# Fitting a minibinder to a bacterial dTTP/UTP pyrophosphatase

How does a small protein grip a surface where exposed leucines sit among arginines, glutamates and a lysine? Covering the nonpolar side chains is usually favorable, but their charged neighbors give up water only at a cost. That was the problem posed by a site on a bacterial dTTP/UTP pyrophosphatase, formed by a helix with a loop on one side and a strand on the other.

No affinity measurements back what follows; structures and outcomes alike are predictions.

The target sequence: MLLLASSSPRRSELLKMAGYDFNVVPADVNEGYLRGTPPIQIVELLAARKAEAVAKRYPQDIVLGADTIVVLKGRVLGKPKNEEEAKAMLKLLAGNVHQVYTGYCIINNKKYLRGHESTSVEFYPLKESEIDSYVASGEAMDKAGAYAIQGRGALFIKRIDGDYYNVMGLPIGKINRILAGIKSSGDGK

The starting binder, 65 residues long: DEESEEEKYERLLARLYLQAQNLVTFGGMSKDAAIRKILSGSKVAKDPKKYKAAYKTFSDLFNPN

In silico complex, binder last:
């Protein structure tokens, strides 16, 4: 059985779109990391921490953990704590190019398969009124960098270079390749 | 902007934590054994107060055993 160690609705939607049967098992782990940790290592570390917590409870299942961060000029932009912080993040992102990193960790029979994906995202310059309206909609909350590429946040995006689905929170094409490899190499039905 | 002593220490701890995590994930060690091994082999161990604080910080970031 495939288990998703994430409560993210977007990651669930992507796995469903790819045709997987799976269950959601929220990881409920400490999502902290030490300052000075490089972005790629942050997302791989947190993805593994989430996958490990669930795999310990379900050692016979295949477990997928993931973590997504937004990085602007070396700064990690997490989930905003309130609307004021969400507006501040969007002001920083406006007119700039940022990176979205998603780390993933798949645990099958105590074997770890992990990595990351990076996507560059460029925002248009934004008026304060556009930012205010977007934050007032409520879409910005609970999202790294205070935006959703699939929702109204699409209106801010000038271009991307890389995997669109990575920005949504899961590089589903890469994940599918990895999961197909597990199925062909063993009794991981 | 010149990196403060606090920022240098934070980078050291980040590197040490990642080393401890690798010992658990790939080396088959328990979290407590990995944390002790990494901290004891570092300059953090020269100050018992820093050692105790770093141990607690690392332990809190690991999943329970």
């Amino acid at each position: 059985m495939l288990l998703l160690a994430s409560s993210s609705p977007r990651r669930s939607e992507l796995l469903k779109m790819a045709g997987y049967d799976f269950n959601v098992v929220p990881a409920d782990v400490n999502e902290g990391y030490l300052r000075g940790t490089p972005p790629i290592q942050i997302v791989e570390l947190l993805a593994a921490r989430k996958a490990e917590a669930v795999a310990k409870r379900y050692p016979q299942d295949i477990v997928l953990g993931a973590d997504t961060i937004v990085v602007l000029k070396g700064r990690v932009l997490g989930k905003p704590k309130n609307e004021e912080e969400a507006k501040a993040m969007l002001k920083l992102l406006a007119g700039n190019v940022h990176q979205v990193y998603t780390g993933y960790c798949i645990i099958n029979n105590k074997k770890y398969l992990r990595g990351h994906e990076s996507t560059s995202v460029e925002f248009y310059p934004l008026k304060e009124s556009e930012i205010d309206s977007y934050v007032a909609s409520g879409e910005a909350m609970d999202k790294a960098g205070a935006y959703a590429i699939q929702g109204r946040g699409a209106l801010f995006i000038k271009r991307i270079d890389g995997d669109y689905y990575n920005v949504m929170g899961l590089p589903i094409g890469k994940i599918n390749r990895i999961l197909a490899g597990i199925k062909s190499s063993g009794d991981g039905k | 902007d010149e990196e403060s002593e606090e920022e240098k220490y934070e980078r050291l701890l980040a590197r040490l934590y990642l080393q401890a995590q690798n010992l658990v994930t790939f080396g088959g060690m328990s979290k407590d054994a990995a944390i002790r091994k990494i901290l004891s082999g570092s300059k953090v161990a020269k100050d018992p107060k820093k050692y105790k604080a770093a141990y607690k910080t690392f332990s809190d970031l690991f999943n329970p055993n």

In the starting model, the binder's first helix ran from the target loop at R35, across target L45, to the target strand bearing Y112 and R114. Binder F58 and L61, in the third helix, joined binder Y17 around target L34, while the binder's tail reached target K56. Each step below was built on, and compared with, the incumbent, meaning the best design up to that point.

## Step 1: N65->E

N65->E, at the binder's last residue, was predicted to be beneficial. The asparagine had only grazed target K56, whereas the glutamate formed a backbone hydrogen bond with it. Elsewhere, binder L18 settled against target L45, and binder A14 lost touch with target G36. A negative charge near a lysine may have helped, although no salt bridge appeared. This variant became the incumbent.

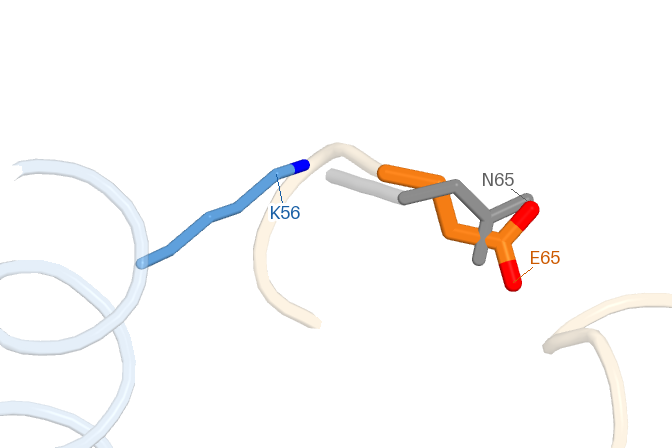
Binder N65->E beside target K56, with the old side chain in gray, the new one in orange and the target residue in blue. Throughout, dashed lines are the polar contacts of just the one model drawn; the text goes by what most predictions agree on, which may be fewer bonds.

## Step 2: E10->K/F26->R/E65->P

Together, E10->K/F26->R/E65->P were predicted to be strongly deleterious. In the incumbent's first helix, E10 made a salt bridge with target R35, and F26 lay against target Y112 and R114. Binder E65 supplied the bond to target K56.

The variant could not be placed reliably on the target. Setting positive charges opposite arginines plausibly caused repulsion, and proline may have constrained the tail, but the blame could not be assigned to any one substitution. None was kept.

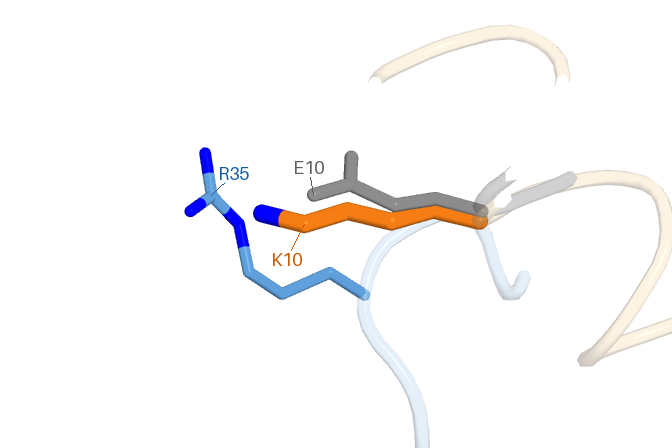
Binder E10->K near target R35, with the variant laid onto the earlier design's pose.

## Step 3: L18->A

Trimming a first-helix leucine with L18->A was predicted to be highly deleterious. Binder L18 had rested against Q41 and L45 on the target helix, and without it no dependable binding arrangement emerged. Alanine's methyl group was probably too short to fill that space, so the leucine stayed.

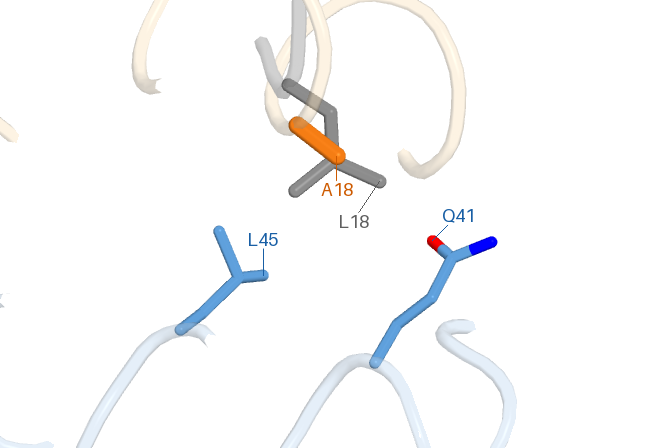
Binder L18->A with target Q41 and L45.

## Step 4: T25->Y

For T25->Y, near the end of the first helix, the prediction was strongly deleterious. The threonine had hydrogen-bonded to target E52 while touching target Y112. The tyrosine variant had no trustworthy pose. Tyrosine also carries a hydroxyl, but at the far end of a rigid ring that may have been too bulky here. The incumbent kept T25.

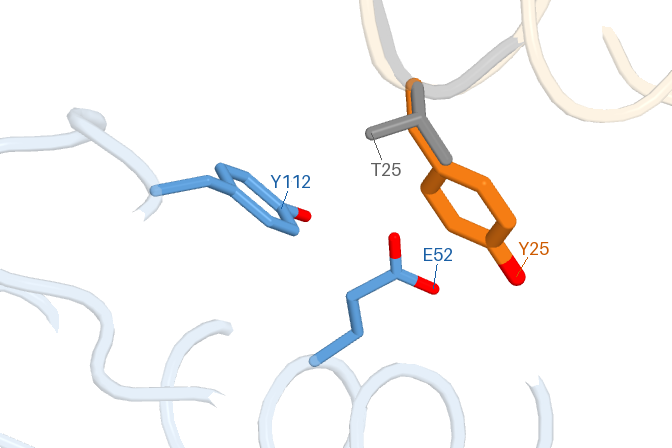
Binder T25->Y superimposed on the earlier design's pose, next to target E52 and Y112.

## Step 5: L61->K

The third-helix substitution L61->K was predicted to be severely deleterious. Binder L61 had nestled against target G32 and L34 and made a backbone hydrogen bond to target R49. With lysine, the binder's placement became uncertain. A likely reason was that a charged amine suited neither the nonpolar contact nor the nearby arginine. It was discarded.

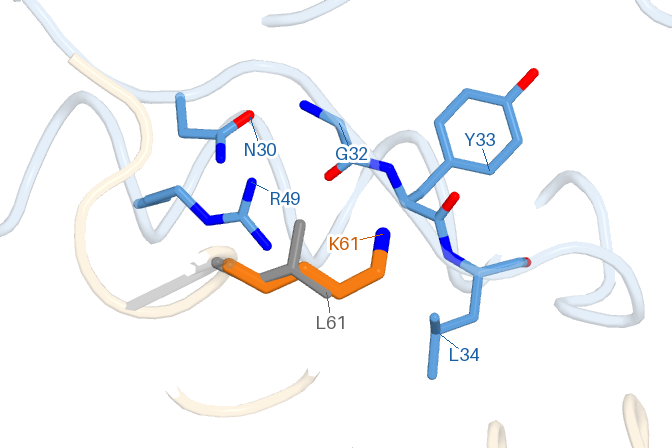
Binder L61->K on the earlier design's pose, among target N30, G32, Y33, L34 and R49.

## Step 6: Q21->F

Q21->F, in the first helix, was predicted to be beneficial. Glutamine had only skimmed target L45 and E52, but the phenylalanine ring sat against target L45 and A48, covering a nonpolar stretch of the helix.

Binder N63 also gained a hydrogen bond to target E52 as binder T25 lost its own. Binder L18 left target L45, and the bond from binder E65 to target K56 disappeared. The new hydrophobic packing apparently helped outweigh those losses, and F21 joined E65 in the incumbent.

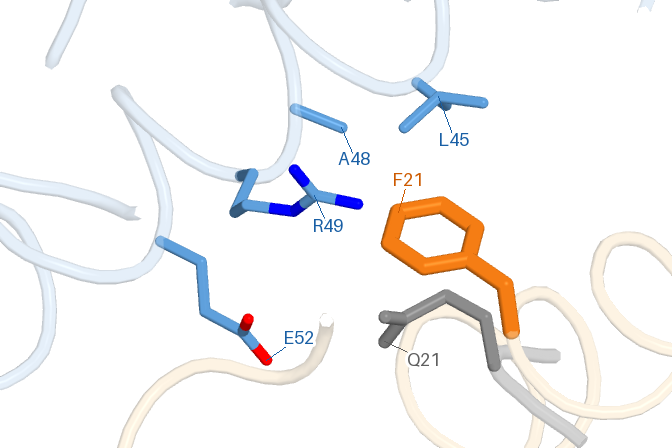
Binder Q21->F facing target L45, A48, R49 and E52.

## Step 7: L61->Q

A strongly deleterious effect was predicted for L61->Q. Glutamine still touched target L34, but lost leucine's contact with target G32 and the backbone bond to target R49. Binder T57 moved against target L34, while the tail lost its hydrogen bonds from N63 to target E52 and from P64 to target K56. Even an uncharged polar side chain seemed a poor match for this spot, and L61 remained.

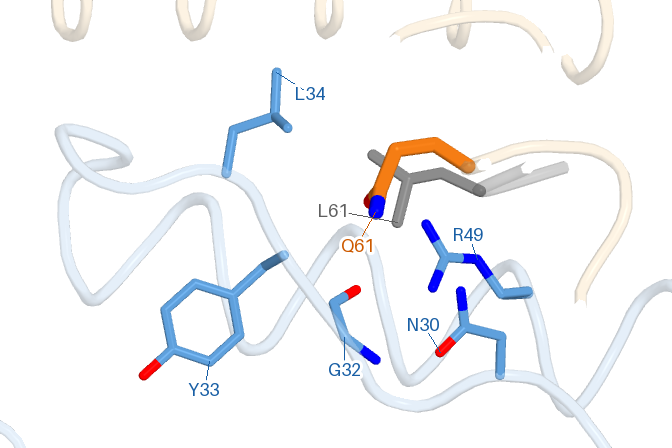
Binder L61->Q with target N30, G32, Y33, L34 and R49.

## Step 8: G41->A

G41->A, in the second helix, was predicted to be neutral. Neither residue made a lasting contact with the target. Alanine generally favors a helix more than glycine does, but no advantage showed here, and the incumbent was unchanged.

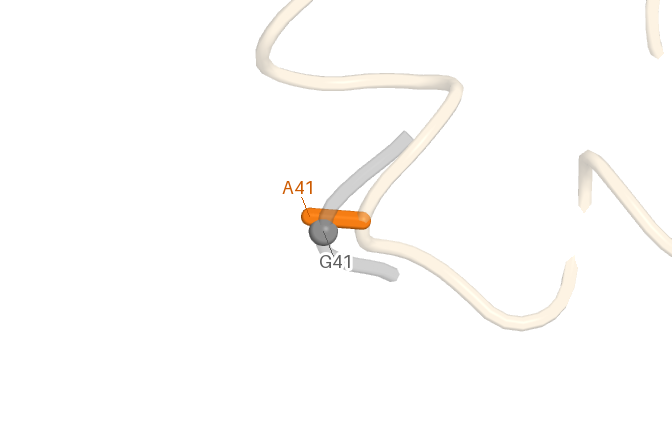
Binder G41->A, with no target residue near enough to be drawn.

## Step 9: F26->Y/Y55->F/N63->K

The combination F26->Y/Y55->F/N63->K came out neutral in the prediction. Binder Y26 lay against target Y112 and R114 as phenylalanine had, and position 55, in the third helix, had no steady target contact either way.

In the tail, N63 had hydrogen-bonded to target E52 and the backbone of target R49, whereas K63 merely brushed target N30. The backbone bonds from binder L61 to target R49 and from binder P64 to target K56 also vanished. The contacts did not explain why these losses cost so little. The set was not adopted.

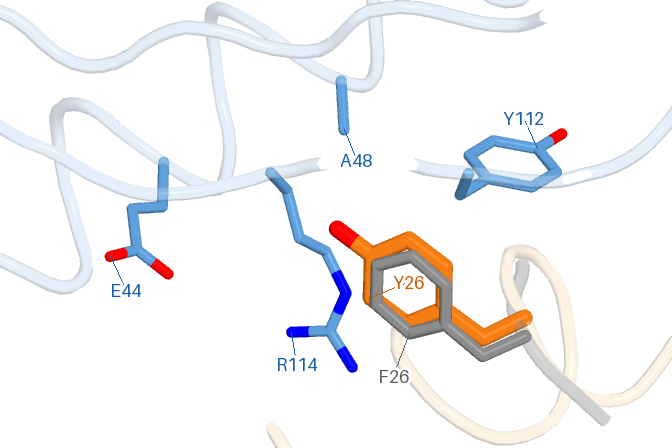
Binder F26->Y with target E44, A48, Y112 and R114.

## Step 10: F26->Y/A45->G/T57->A

F26->Y/A45->G/T57->A was predicted to be beneficial. Again, binder Y26 preserved the aromatic contact with target Y112 and R114. Binder position 45, in a loop, had no persistent target contact before or after, and shortening binder T57 in the third helix removed only a glancing touch on target L34.

These contacts offered no clear reason for the gain, and no variant tested the substitutions singly. All three entered the incumbent.

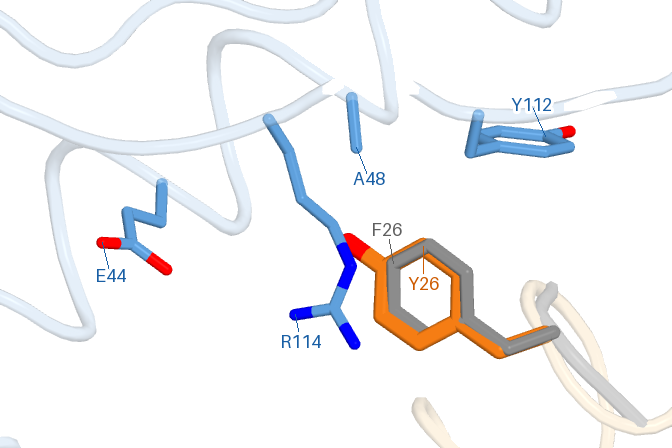
Target E44, A48, Y112 and R114 around binder F26->Y.

## Step 11: A14->Q

Enlarging a first-helix residue with A14->Q was predicted to be strongly deleterious. The alanine had tucked against G36 and T37 in the target loop, and the glutamine variant yielded no reliable complex. Because glycine has no side chain, a partner can approach its backbone closely, which probably left no room for glutamine. A14 was retained.

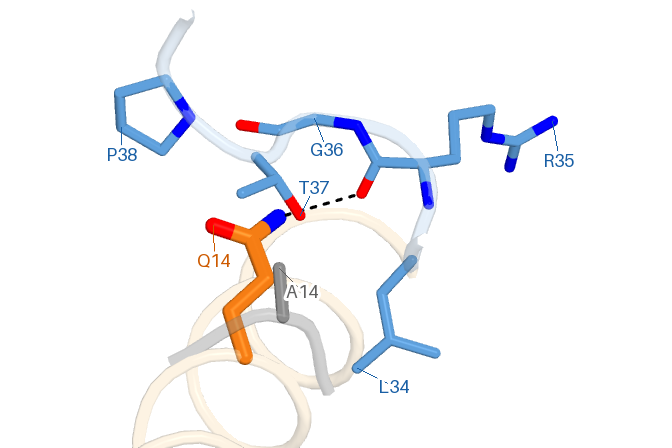
Binder A14->Q beside target L34, R35, G36, T37 and P38.

## Step 12: Y26->V

Y26->V was predicted to be deleterious. Where the tyrosine ring had covered target Y112 and R114, valine scarcely reached R114. Binder N22 gained a hydrogen bond to that arginine and binder N63 met target A53, but these evidently did not compensate. A broad, flat ring appeared to suit the strand better than a short, branched side chain, and Y26 stayed.

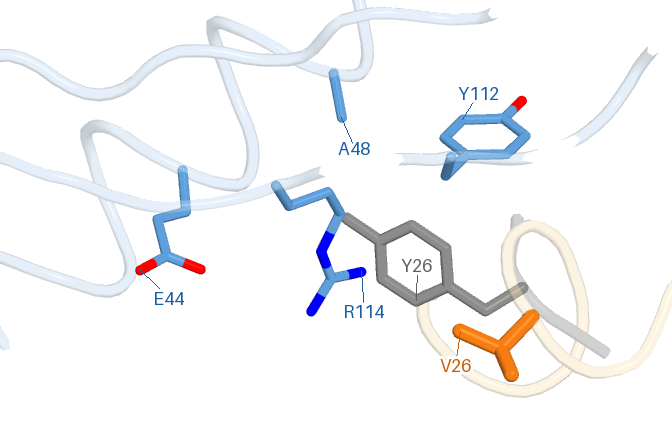
Binder Y26->V with target E44, A48, Y112 and R114.

## Step 13: L61->I

Swapping leucine for its isomer, L61->I, was predicted to be deleterious. Isoleucine kept the contact with target L34 and the backbone bond to target R49, but leaned on target N30 instead of G32. Binder N63 also came to rest against target R49. The setback was milder than those of the polar replacements, suggesting that nonpolar character mattered and that leucine's shape added something further. The incumbent held.

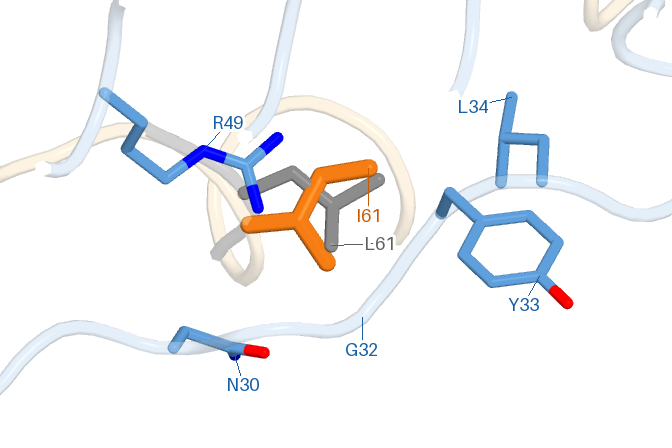
Binder L61->I among target N30, G32, Y33, L34 and R49.

## Step 14: L61->K

Repeated on the updated incumbent, L61->K was again predicted to be severely deleterious. Leucine's fit against target G32 and L34, with its backbone bond to target R49, gave way to a complex too uncertain to interpret. Gains elsewhere had apparently not made a charge tolerable here, and lysine was rejected.

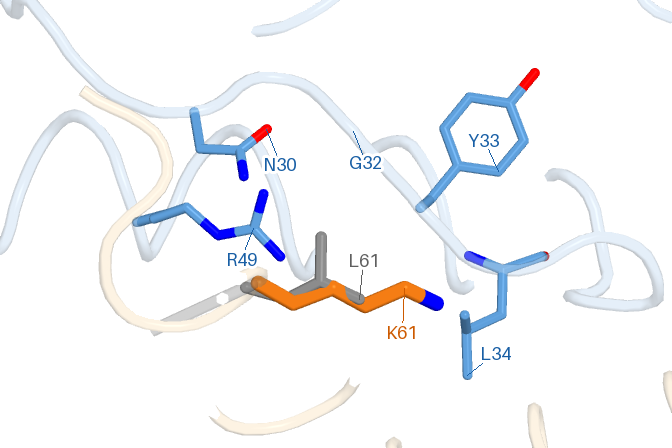
Binder L61->K overlaid on the earlier design's pose, with target N30, G32, Y33, L34 and R49.

## Step 15: F21->E

The prediction for F21->E was deleterious. Glutamate still touched target L45 and formed a salt bridge with target R114, but gave up the ring's contact with target A48. Binder Y26 switched from lying against target R114 to hydrogen-bonding with it, and binder L18 traded target T37 for L45. The salt bridge probably could not repay the lost packing and the cost of bringing a charge onto a nonpolar patch. F21 was kept.

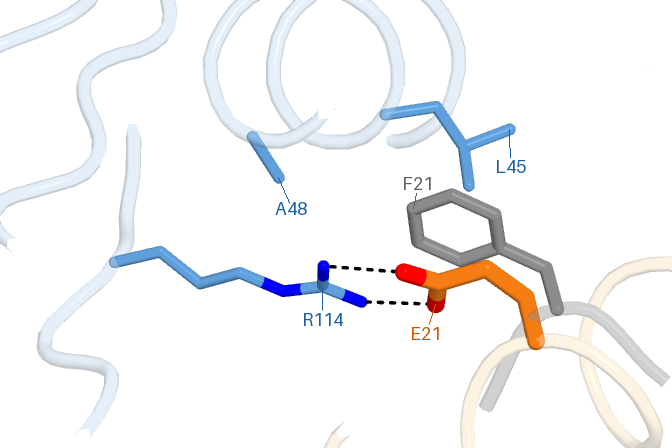
Binder F21->E with target L45, A48 and R114.

## The final design: Q21->F/F26->Y/A45->G/T57->A/N65->E

The incumbent from step 10 was the best design overall. It was predicted to be far better than the starting binder, and its interface was modelled with confidence.

Its sequence: DEESEEEKYERLLARLYLQAFNLVTYGGMSKDAAIRKILSGSKVGKDPKKYKAAYKAFSDLFNPE

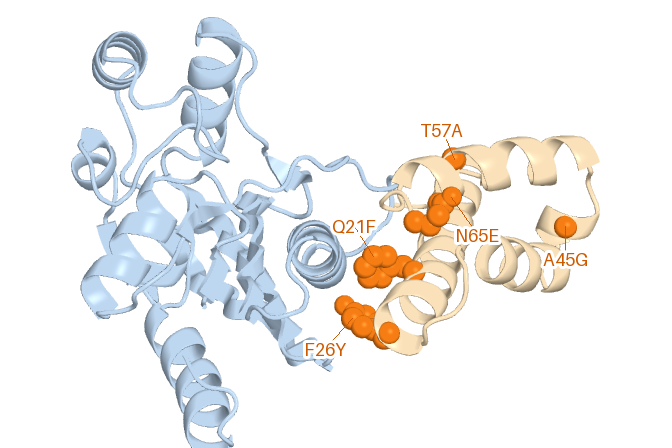
The final complex, with the target in pale blue, the binder in pale orange and the side chains that differ from the start as orange spheres.

## What this target wants from a binder

The predictions favored nonpolar side chains sized to each part of the site. Against the target loop, that meant a small alanine at binder position 14 and leucine at 61. Along the target helix, it meant leucine at binder position 18 and phenylalanine at 21. At the target strand, it meant a compact threonine at binder position 25 and an aromatic ring, phenylalanine or tyrosine, at 26. Binder Y17 and F58 also covered target L34, though neither was varied.

Polar contacts completed the modelled interface. Binder E10 paired with target R35, while binder D60, N63 and P64 supplied hydrogen bonds to target N30, R49, E52 and K56, though their individual worth was not isolated. Glutamate was favored over asparagine at binder position 65.

The predictions disfavored extra bulk at binder positions 14 and 25, smaller side chains at 18 and 26, and polar or differently branched residues at 61. Positive charges facing the target's arginines also looked risky, and a negative charge at binder position 21 did worse than the ring even though it made a salt bridge.